Antibody substitutions against a remorin C-terminal domain

The target is a remorin C-terminal domain-containing protein from Paniceae, possibly just one domain of it: MMERFLEIRTKQAEDEAKQLARENEAREKESRKKEARDKEAAKGDEFSIKRCISVINTMEVTKQEKTKAYAIFTKSKENRETFICASEQDQESALIWIRNEMA

The starting binder is an antibody Fv: VH: QVQLVQSGAEVRKPGASVTVSCKTSGYTFTSYSIVWVRQAPGQGLEWMGVIYPTLGLTYFAQKFKGRVTLTRDTSTSTVFMELSSLRSDDTAIYYCARSEIRPTGGVPARILRFWGQGTLVTVSS VL: DIVMTQSPLSLPVTPGEAASISCRSSQSLDDVFGNSLLDWYLQKPGQSPQLLIYLASNRFTGVPHRFSGSGSGTEFTLKISRVEAEDVGVYYCMQSESLSTFGQGTKVEIK

Folding the sequences together gives this model.
Amino acid sequence: MMERFLEIRTKQAEDEAKQLARENEAREKESRKKEARDKEAAKGDEFSIKRCISVINTMEVTKQEKTKAYAIFTKSKENRETFICASEQDQESALIWIRNEMA
Amino acid sequence: QVQLVQSGAEVRKPGASVTVSCKTSGYTFTSYSIVWVRQAPGQGLEWMGVIYPTLGLTYFAQKFKGRVTLTRDTSTSTVFMELSSLRSDDTAIYYCARSEIRPTGGVPARILRFWGQGTLVTVSS
Amino acid sequence: DIVMTQSPLSLPVTPGEAASISCRSSQSLDDVFGNSLLDWYLQKPGQSPQLLIYLASNRFTGVPHRFSGSGSGTEFTLKISRVEAEDVGVYYCMQSESLSTFGQGTKVEIK
């Protein structure tokens, strides 16, 4: 009974790994298509307020901090550029930068 | 491939503290935040808090501020949840889960896809 | 903290019938662009929760089309058009507007 439970958990993990591999391949292919399209279209929208808000919505933060970040995003394009570039490295760096800008 | 393996069941008396570990594997530990969720017997899921593992940034649900401490050890890819001043209503299964961004097209969304197996913590006098 | 309230808390259904679960938040879950930061999870007996719906209405990969989500602001609904035996478990809404909060859960079971 314990062995059967462990076998089920192992199969679930293997199935999830296969799913992730397929999703990564699709993401890479879609990333190439997007990259080409983005080069053509991207100059203003890449660092838009909408882009910044969609990115911070993927982070575990309070609404109070998100609302303060909105003010930082509206203040300058340089702020939006810094946030997006930091977010591409890791979410924690972007959040720490935002908190420092509020101080 | 991605695995979150938690430490074993714990029994404590009221007023004590407990620490549950969550060892991760199959991905870059510092790239994702770890969320802690508990489930009391016969009850629903309760979000407790989150840790970002690179520098240890944390946030907590208001109910748990002051009683929960989240830490990590990047050398072992492990997150630790300590709950102090235990009460009998802290009896629950405690889960760690990896927070991630939905991997394909459309508006990005935060999801909890990979979960640990859960750790039963029993608080009884 | 945003409070999430589900109804009903228990939902016995006959296979093949529709089911409807509602979720209400204490604050709007909409961002400034109209996305609703509300997800639905299913926890089957003895399993970890699994994502069904994200951003109020989007089915996650592999989720059957009999599941649909709707709503905005503070009121949201999950519908199962024809309940199957494999759909039993506890359904949770979860807000992601400010950290995260689960609803109390709705236990769906075959009667």

The site centers on a target loop, M59 to T62, with helices on either side and another helix bearing E92, L95 and I96. Numbering is sequential along each chain; binder residues are marked VH or VL, and unmarked residues are the target's. All structures and outcomes here are computed, and none has been checked by experiment. Each variant is made from the running best, initially the starting design, and compared with it.

Q: What does VH V50K + Y59F do? VH V50 rests against E60, while VH Y59 lies on V61, T62 and E65 and hydrogen bonds to E65.

A: Predicted binding is reduced, and the model cannot place the variant reliably. Phenylalanine lacks the hydroxyl that can bond to E65, and lysine may be too long for the space beside E60, despite its complementary charge. Either could be responsible.

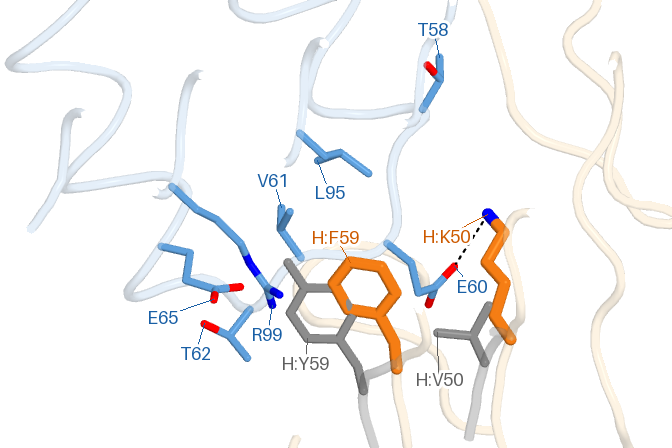
VH V50K + Y59F near target E60, V61, T62 and E65, with old side chains gray, new ones orange and target residues blue. The close-ups each come from a single predicted structure, whose polar contacts are dashed; only those that persist from model to model count as bonds in the text.

Q: What about VL E97S? This CDR-L3 glutamate forms salt bridges with K63 and K66, and its backbone hydrogen bonds to K66.

A: Predicted binding is sharply reduced, with no dependable pose. Serine is short and neutral, so the likely cost is the lost charge pairing with the lysines.

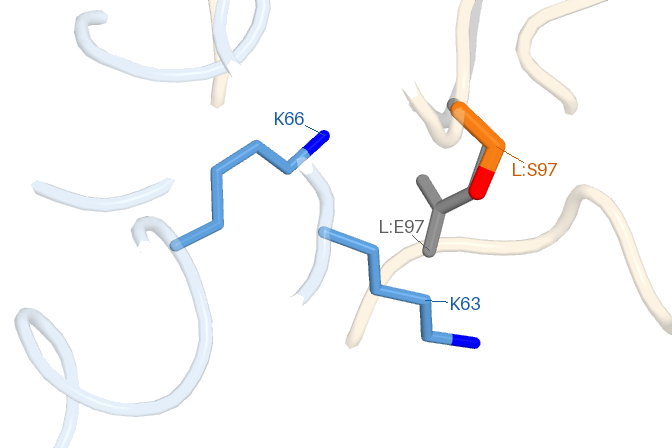
VL E97S beside target K63 and K66.

Q: How does VL S98L + S100P fare? VL S98 touches K63 and hydrogen bonds to its backbone, and VL S100 hydrogen bonds to E60.

A: The pair greatly reduces predicted binding and leaves the pose uncertain. Both hydroxyls disappear, and proline may also distort CDR-L3, but the effects cannot be separated.

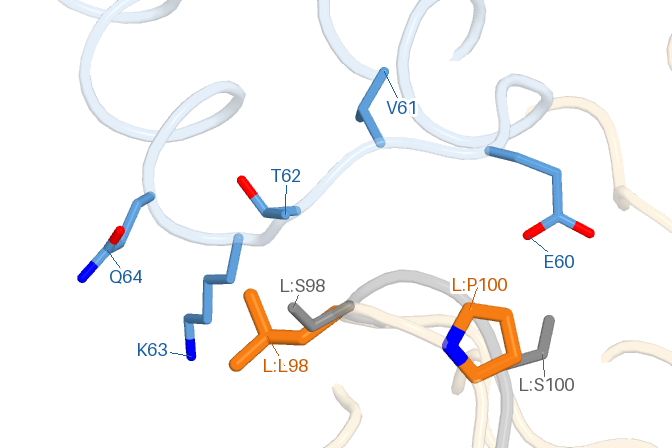
VL S98L + S100P beside target E60 through Q64.

Q: What happens with VH Y52N + VL F33E? VH Y52 contacts E60, E92 and L95 and hydrogen bonds to the E60 backbone. VL F33 lies against K50 and I53.

A: Predicted binding is much reduced, and no trustworthy complex emerges. Asparagine cannot span the surface that tyrosine covers, and glutamate is a poor partner for nonpolar I53, so either lost ring could matter.

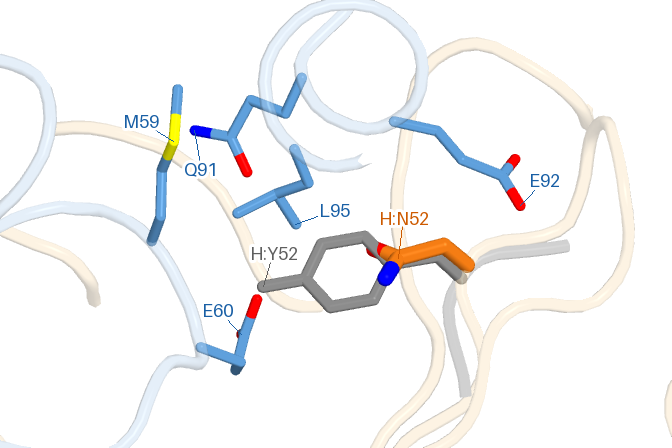
VH Y52N near target E60, E92 and L95.

Q: What comes of VH P108Q + R110M? In CDR-H3, both residues touch T58. VH R110 also forms a salt bridge with E60 and hydrogen bonds to the M59 backbone.

A: Again predicted binding is greatly reduced, without a reliable pose. Methionine cannot supply arginine's charge or side-chain hydrogen bonds, a plausible cause, though the proline substitution may contribute.

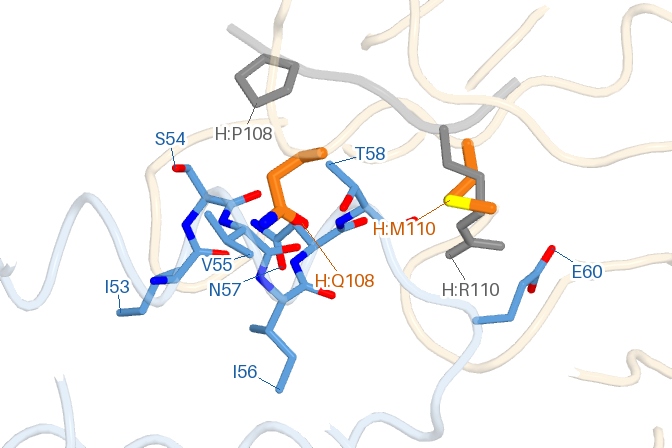
VH P108Q + R110M near target S54, T58 and E60.

Q: What is the effect of VL S96T? This CDR-L3 serine only grazes K66.

A: Predicted binding is improved, and the variant becomes the running best. Threonine makes the same marginal contact, so the interface offers no explanation. Its extra methyl group may help settle the loop.

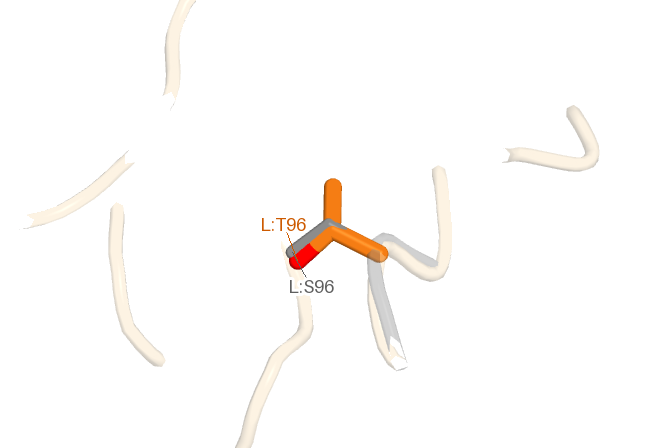
VL S96T, with no target residue near enough to draw.

Q: What does VH P108E do? In the running best, this proline sits against S54 and T58.

A: Predicted binding is essentially unchanged, so the proline stays. The glutamate forms salt bridges with R37 and R51, but gives up the proline's packing, and contacts with E60 and T58 are lost elsewhere. The gains and losses may cancel.

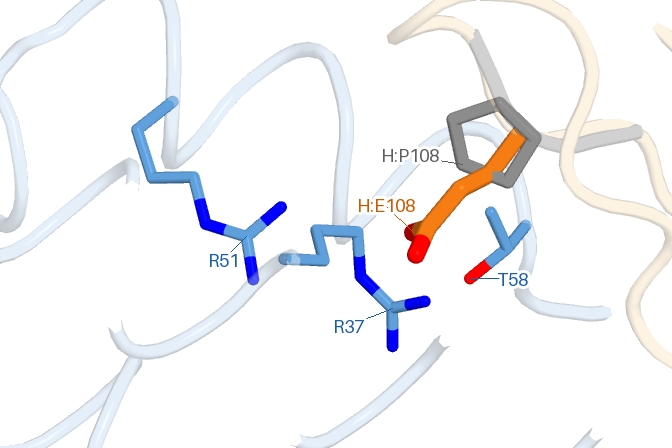
VH P108E with target R37, R51 and T58.

Q: How about VL S98D? The serine touches K63 and hydrogen bonds to its backbone.

A: This leaves predicted binding about the same, and the variant is set aside. Aspartate keeps both interactions, suggesting that another small polar residue can do the job. Elsewhere, VH T54 gains a hydrogen bond to D90 and VH R110 loses one to the T58 backbone.

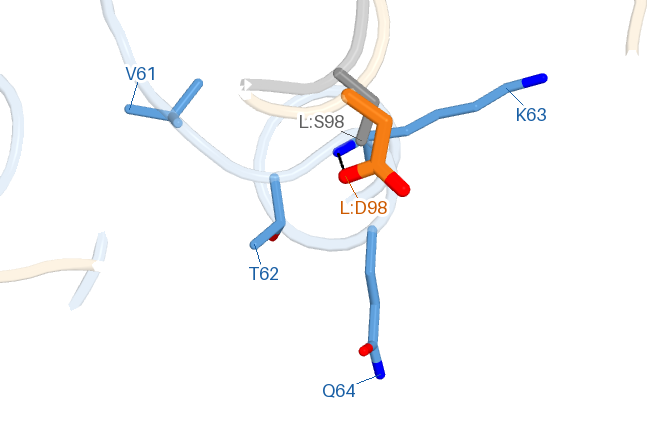
VL S98D beside target V61 through Q64.

Q: What happens with VH L55F + L57E? Both CDR-H2 leucines contact E92 and hydrogen bond to it through their backbones. VH L55 also touches I96, and VH L57 touches L95.

A: Predicted binding is heavily reduced, and the model finds no convincing pose. Phenylalanine may crowd the helix, while glutamate brings negative charge toward E92 and a nonpolar patch.

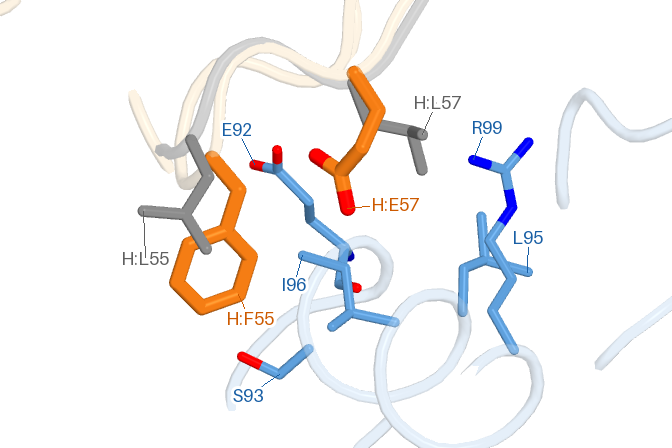
VH L55F + L57E near target E92, L95, I96 and R99.

Q: How does VH P103N + VL V32I fare? VH P103, in CDR-H3, has no consistent target contact, and VL V32, in CDR-L1, just brushes I53.

A: The pair improves predicted binding and is carried forward. VH N103 still makes no lasting contact, but the larger VL I32 now nestles against I53. VH S99 gains a hydrogen bond to E60, while VH V35 and VL S100 lose their E60 interactions and VH R110 loses its bond to the T58 backbone. Better nonpolar packing is a plausible reason, though a change in CDR-H3 flexibility could also count.

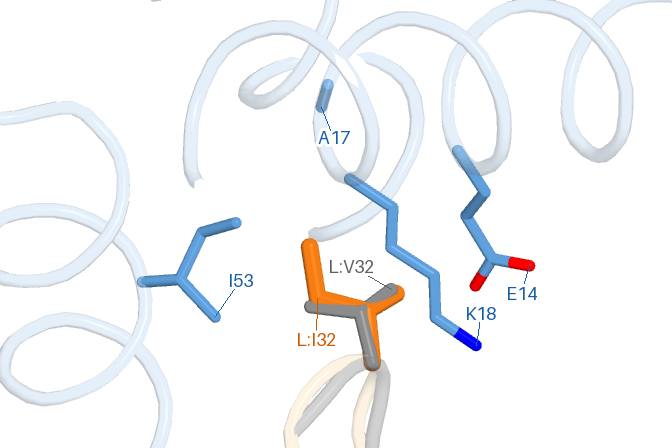
VL V32I with target I53, E14, A17 and K18.

Q: What about VL L37I? This CDR-L1 leucine leans on N57.

A: Predicted binding is reduced. Isoleucine no longer keeps in contact with the target. It has the same size as leucine but branches nearer the backbone, which probably leaves it the wrong shape to reach N57.

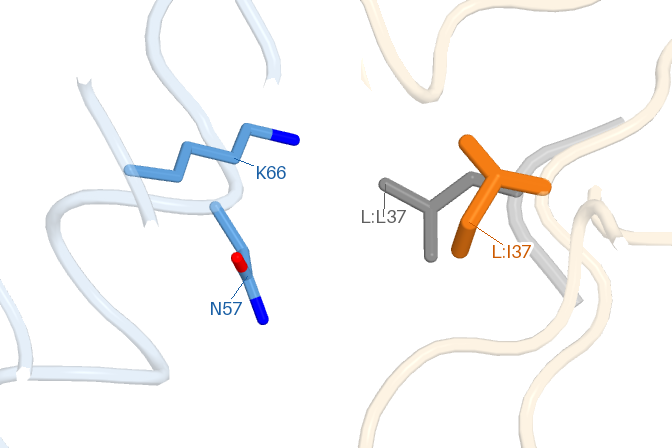
VL L37I near target N57 and K66.

Q: What comes of VH Y59K + VL S98R? VH Y59 covers V61, T62 and E65 and hydrogen bonds to E65. VL S98 now touches T62 as well as K63, whose backbone it still bonds.

A: A large reduction in predicted binding follows, with no reliable placement. Lysine could pair with E65 but lacks the ring's flat surface, and arginine adds bulk and positive charge beside K63. Either may disrupt the fit.

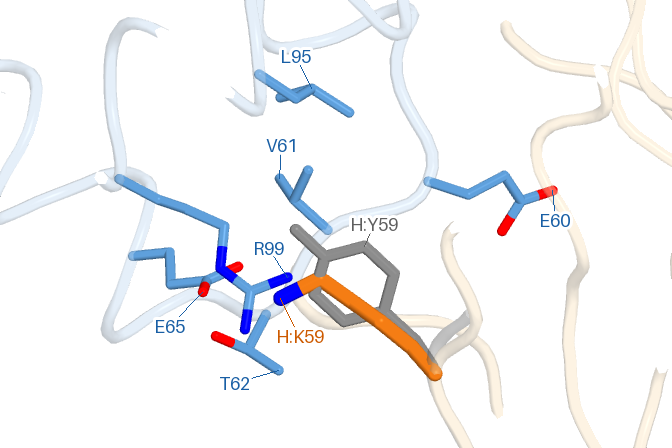
VH Y59K near target V61, T62 and E65.

Q: What does VL S98R + L99P do? VL S98 contacts T62 and K63, while VL L99 rests on V61 and T62 and shares a backbone-to-backbone hydrogen bond with V61.

A: Predicted binding is reduced, and the antibody adopts a different pose. VL R98 forms salt bridges with E46 and E88, and VL P99 has no persistent contact. Proline has no backbone NH to donate and arginine may be repelled by K63, so both could disfavor the original arrangement.

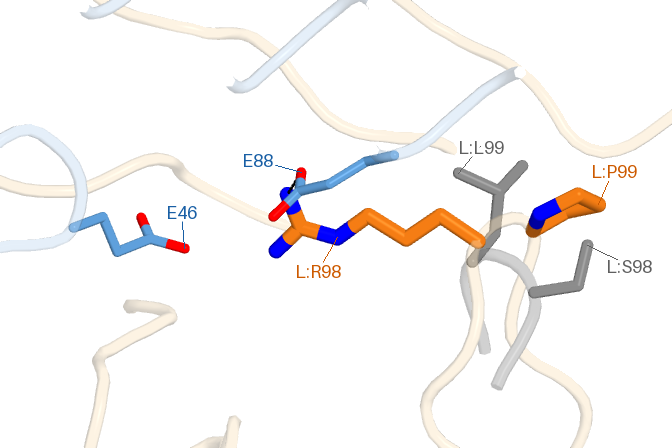
VL S98R + L99P with target E46 and E88.

Q: What happens with VH S99I + VL S98D? VH S99, in CDR-H3, hydrogen bonds to E60. VL S98 touches T62 and K63 and bonds to the K63 backbone.

A: Predicted binding is improved, making this the running best. VL D98 keeps the serine's contacts, and VH I99 presses against E60. VH V35 and framework residue VH W47 also close in on E60, the tryptophan adding a hydrogen bond, while VH Y52 loses its packing there. A snugger enclosure of E60 may explain the gain. The earlier neutral result for VL S98D points toward the isoleucine, but that came from a different background.

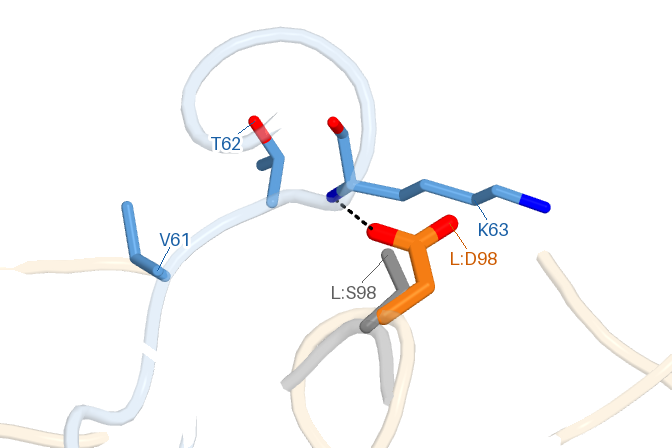
VL S98D beside target V61, T62 and K63.

Q: How does VH L57E fare alone? The leucine lies against E92 and L95, with a backbone hydrogen bond to E92.

A: On its own, it reduces predicted binding. Glutamate forms a salt bridge with R99 but loses the leucine's interactions, and VH Y52 and VH L55 lose packing on the same helix. Despite new hydrogen bonds elsewhere, charge pairing seems a poor trade for that close fit.

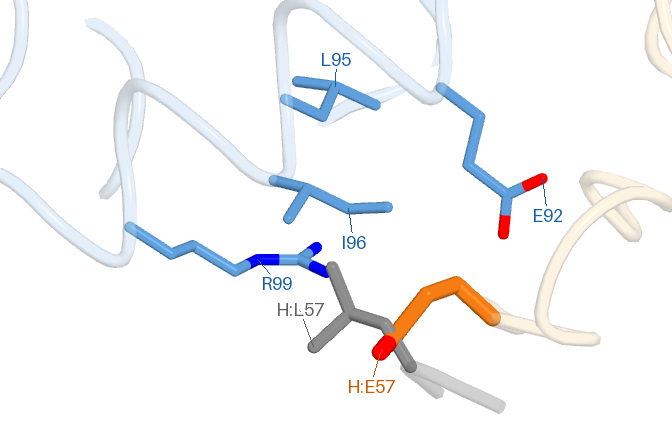
VH L57E near target E92, L95, I96 and R99.

Q: What is the effect of VL F33L? The CDR-L1 ring rests against K50 and I53.

A: Predicted binding is about unchanged, and phenylalanine is retained. Leucine touches the same residues, and neighboring VL I32 picks up Y70. Nonpolar bulk appears to suffice here without an aromatic ring.

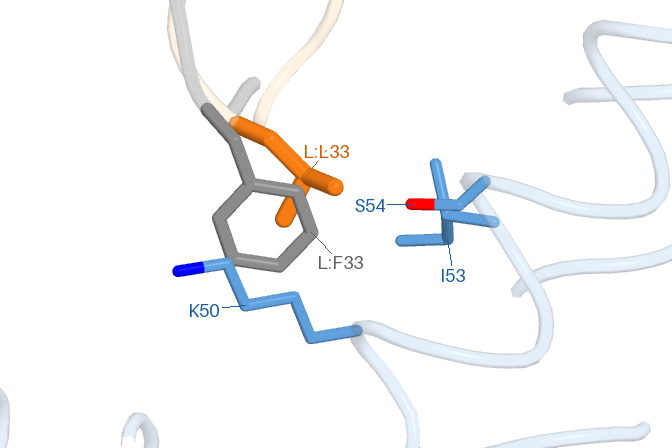
VL F33L beside target K50, I53 and S54.

Q: What about VH V107P + A109T? In CDR-H3, VH V107 makes no regular target contact and VH A109 only skims T58.

A: With both, predicted binding is effectively unchanged, and neither is adopted. Proline stays clear of the target and threonine still just skims T58, consistent with these side chains contributing little.

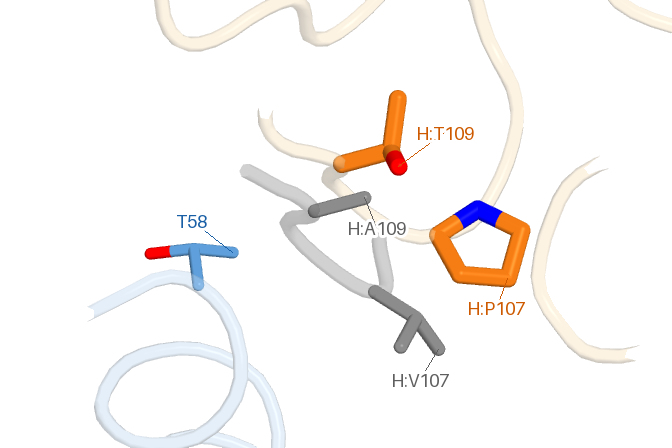
VH V107P + A109T near target T58.

Q: What does VH A109T do alone? The alanine has only that faint contact with T58.

A: Predicted binding is again about the same, so the running best stands. The T58 contact remains faint. Elsewhere, VH R102 forms a salt bridge with E28 and touches E35, but also approaches the like-charged R32, which may offset any benefit.

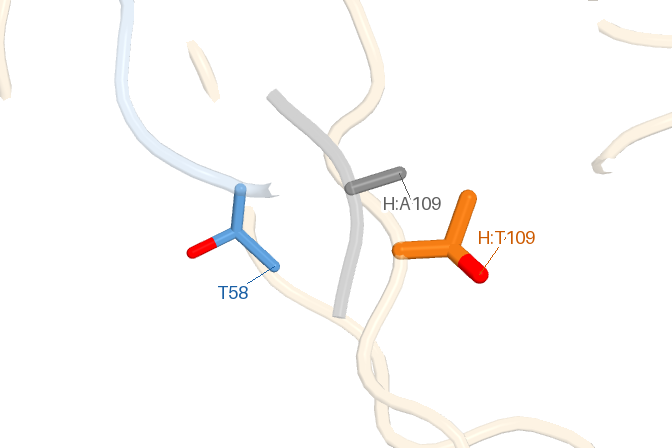
VH A109T near target T58.

The best design overall carries VH S99I + P103N and VL V32I + S96T + S98D. Its predicted binding is greatly improved over the start, and the modelled interface is moderately confident.

Its sequence is: VH: QVQLVQSGAEVRKPGASVTVSCKTSGYTFTSYSIVWVRQAPGQGLEWMGVIYPTLGLTYFAQKFKGRVTLTRDTSTSTVFMELSSLRSDDTAIYYCARIEIRNTGGVPARILRFWGQGTLVTVSS VL: DIVMTQSPLSLPVTPGEAASISCRSSQSLDDIFGNSLLDWYLQKPGQSPQLLIYLASNRFTGVPHRFSGSGSGTEFTLKISRVEAEDVGVYYCMQTEDLSTFGQGTKVEIK

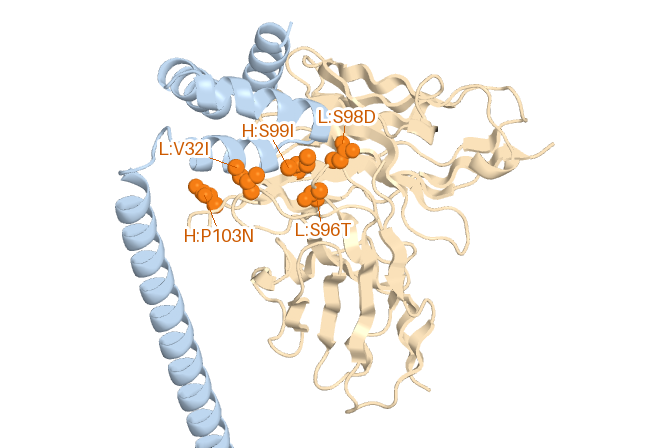
The whole final complex, with the target pale blue, the binder pale orange and side chains that differ from the start as orange spheres.

The predictions favor a binder that encloses E60, with nonpolar side chains at VH V35, V50 and I99, hydrogen bonds from VH W47 and VL S100, and a positive charge at VH R110. Next to it, they favor keeping the tyrosines VH Y52 and Y59, an acid at VL E97 for K63 and K66, a small polar residue at VL position 98, and the backbone bond from VL L99 to V61. Of these, the tyrosines, VH V50, VH R110, VL L99 and VL S100 were changed only in pairs, so their individual importance is less certain.

On the flanks, the modelled interface prefers nonpolar residues of the right shape: leucine at VH position 57 for L95, leucine at VL position 37 for N57, isoleucine at VL position 32 for I53, and phenylalanine or leucine at VL position 33. Threonine is favored at VL position 96, for reasons the contacts leave open. The predictions argue against removing the acid at VL position 97, placing prolines or bulky positive residues in the contacting stretch of CDR-L3, and giving up close packing for a new salt bridge.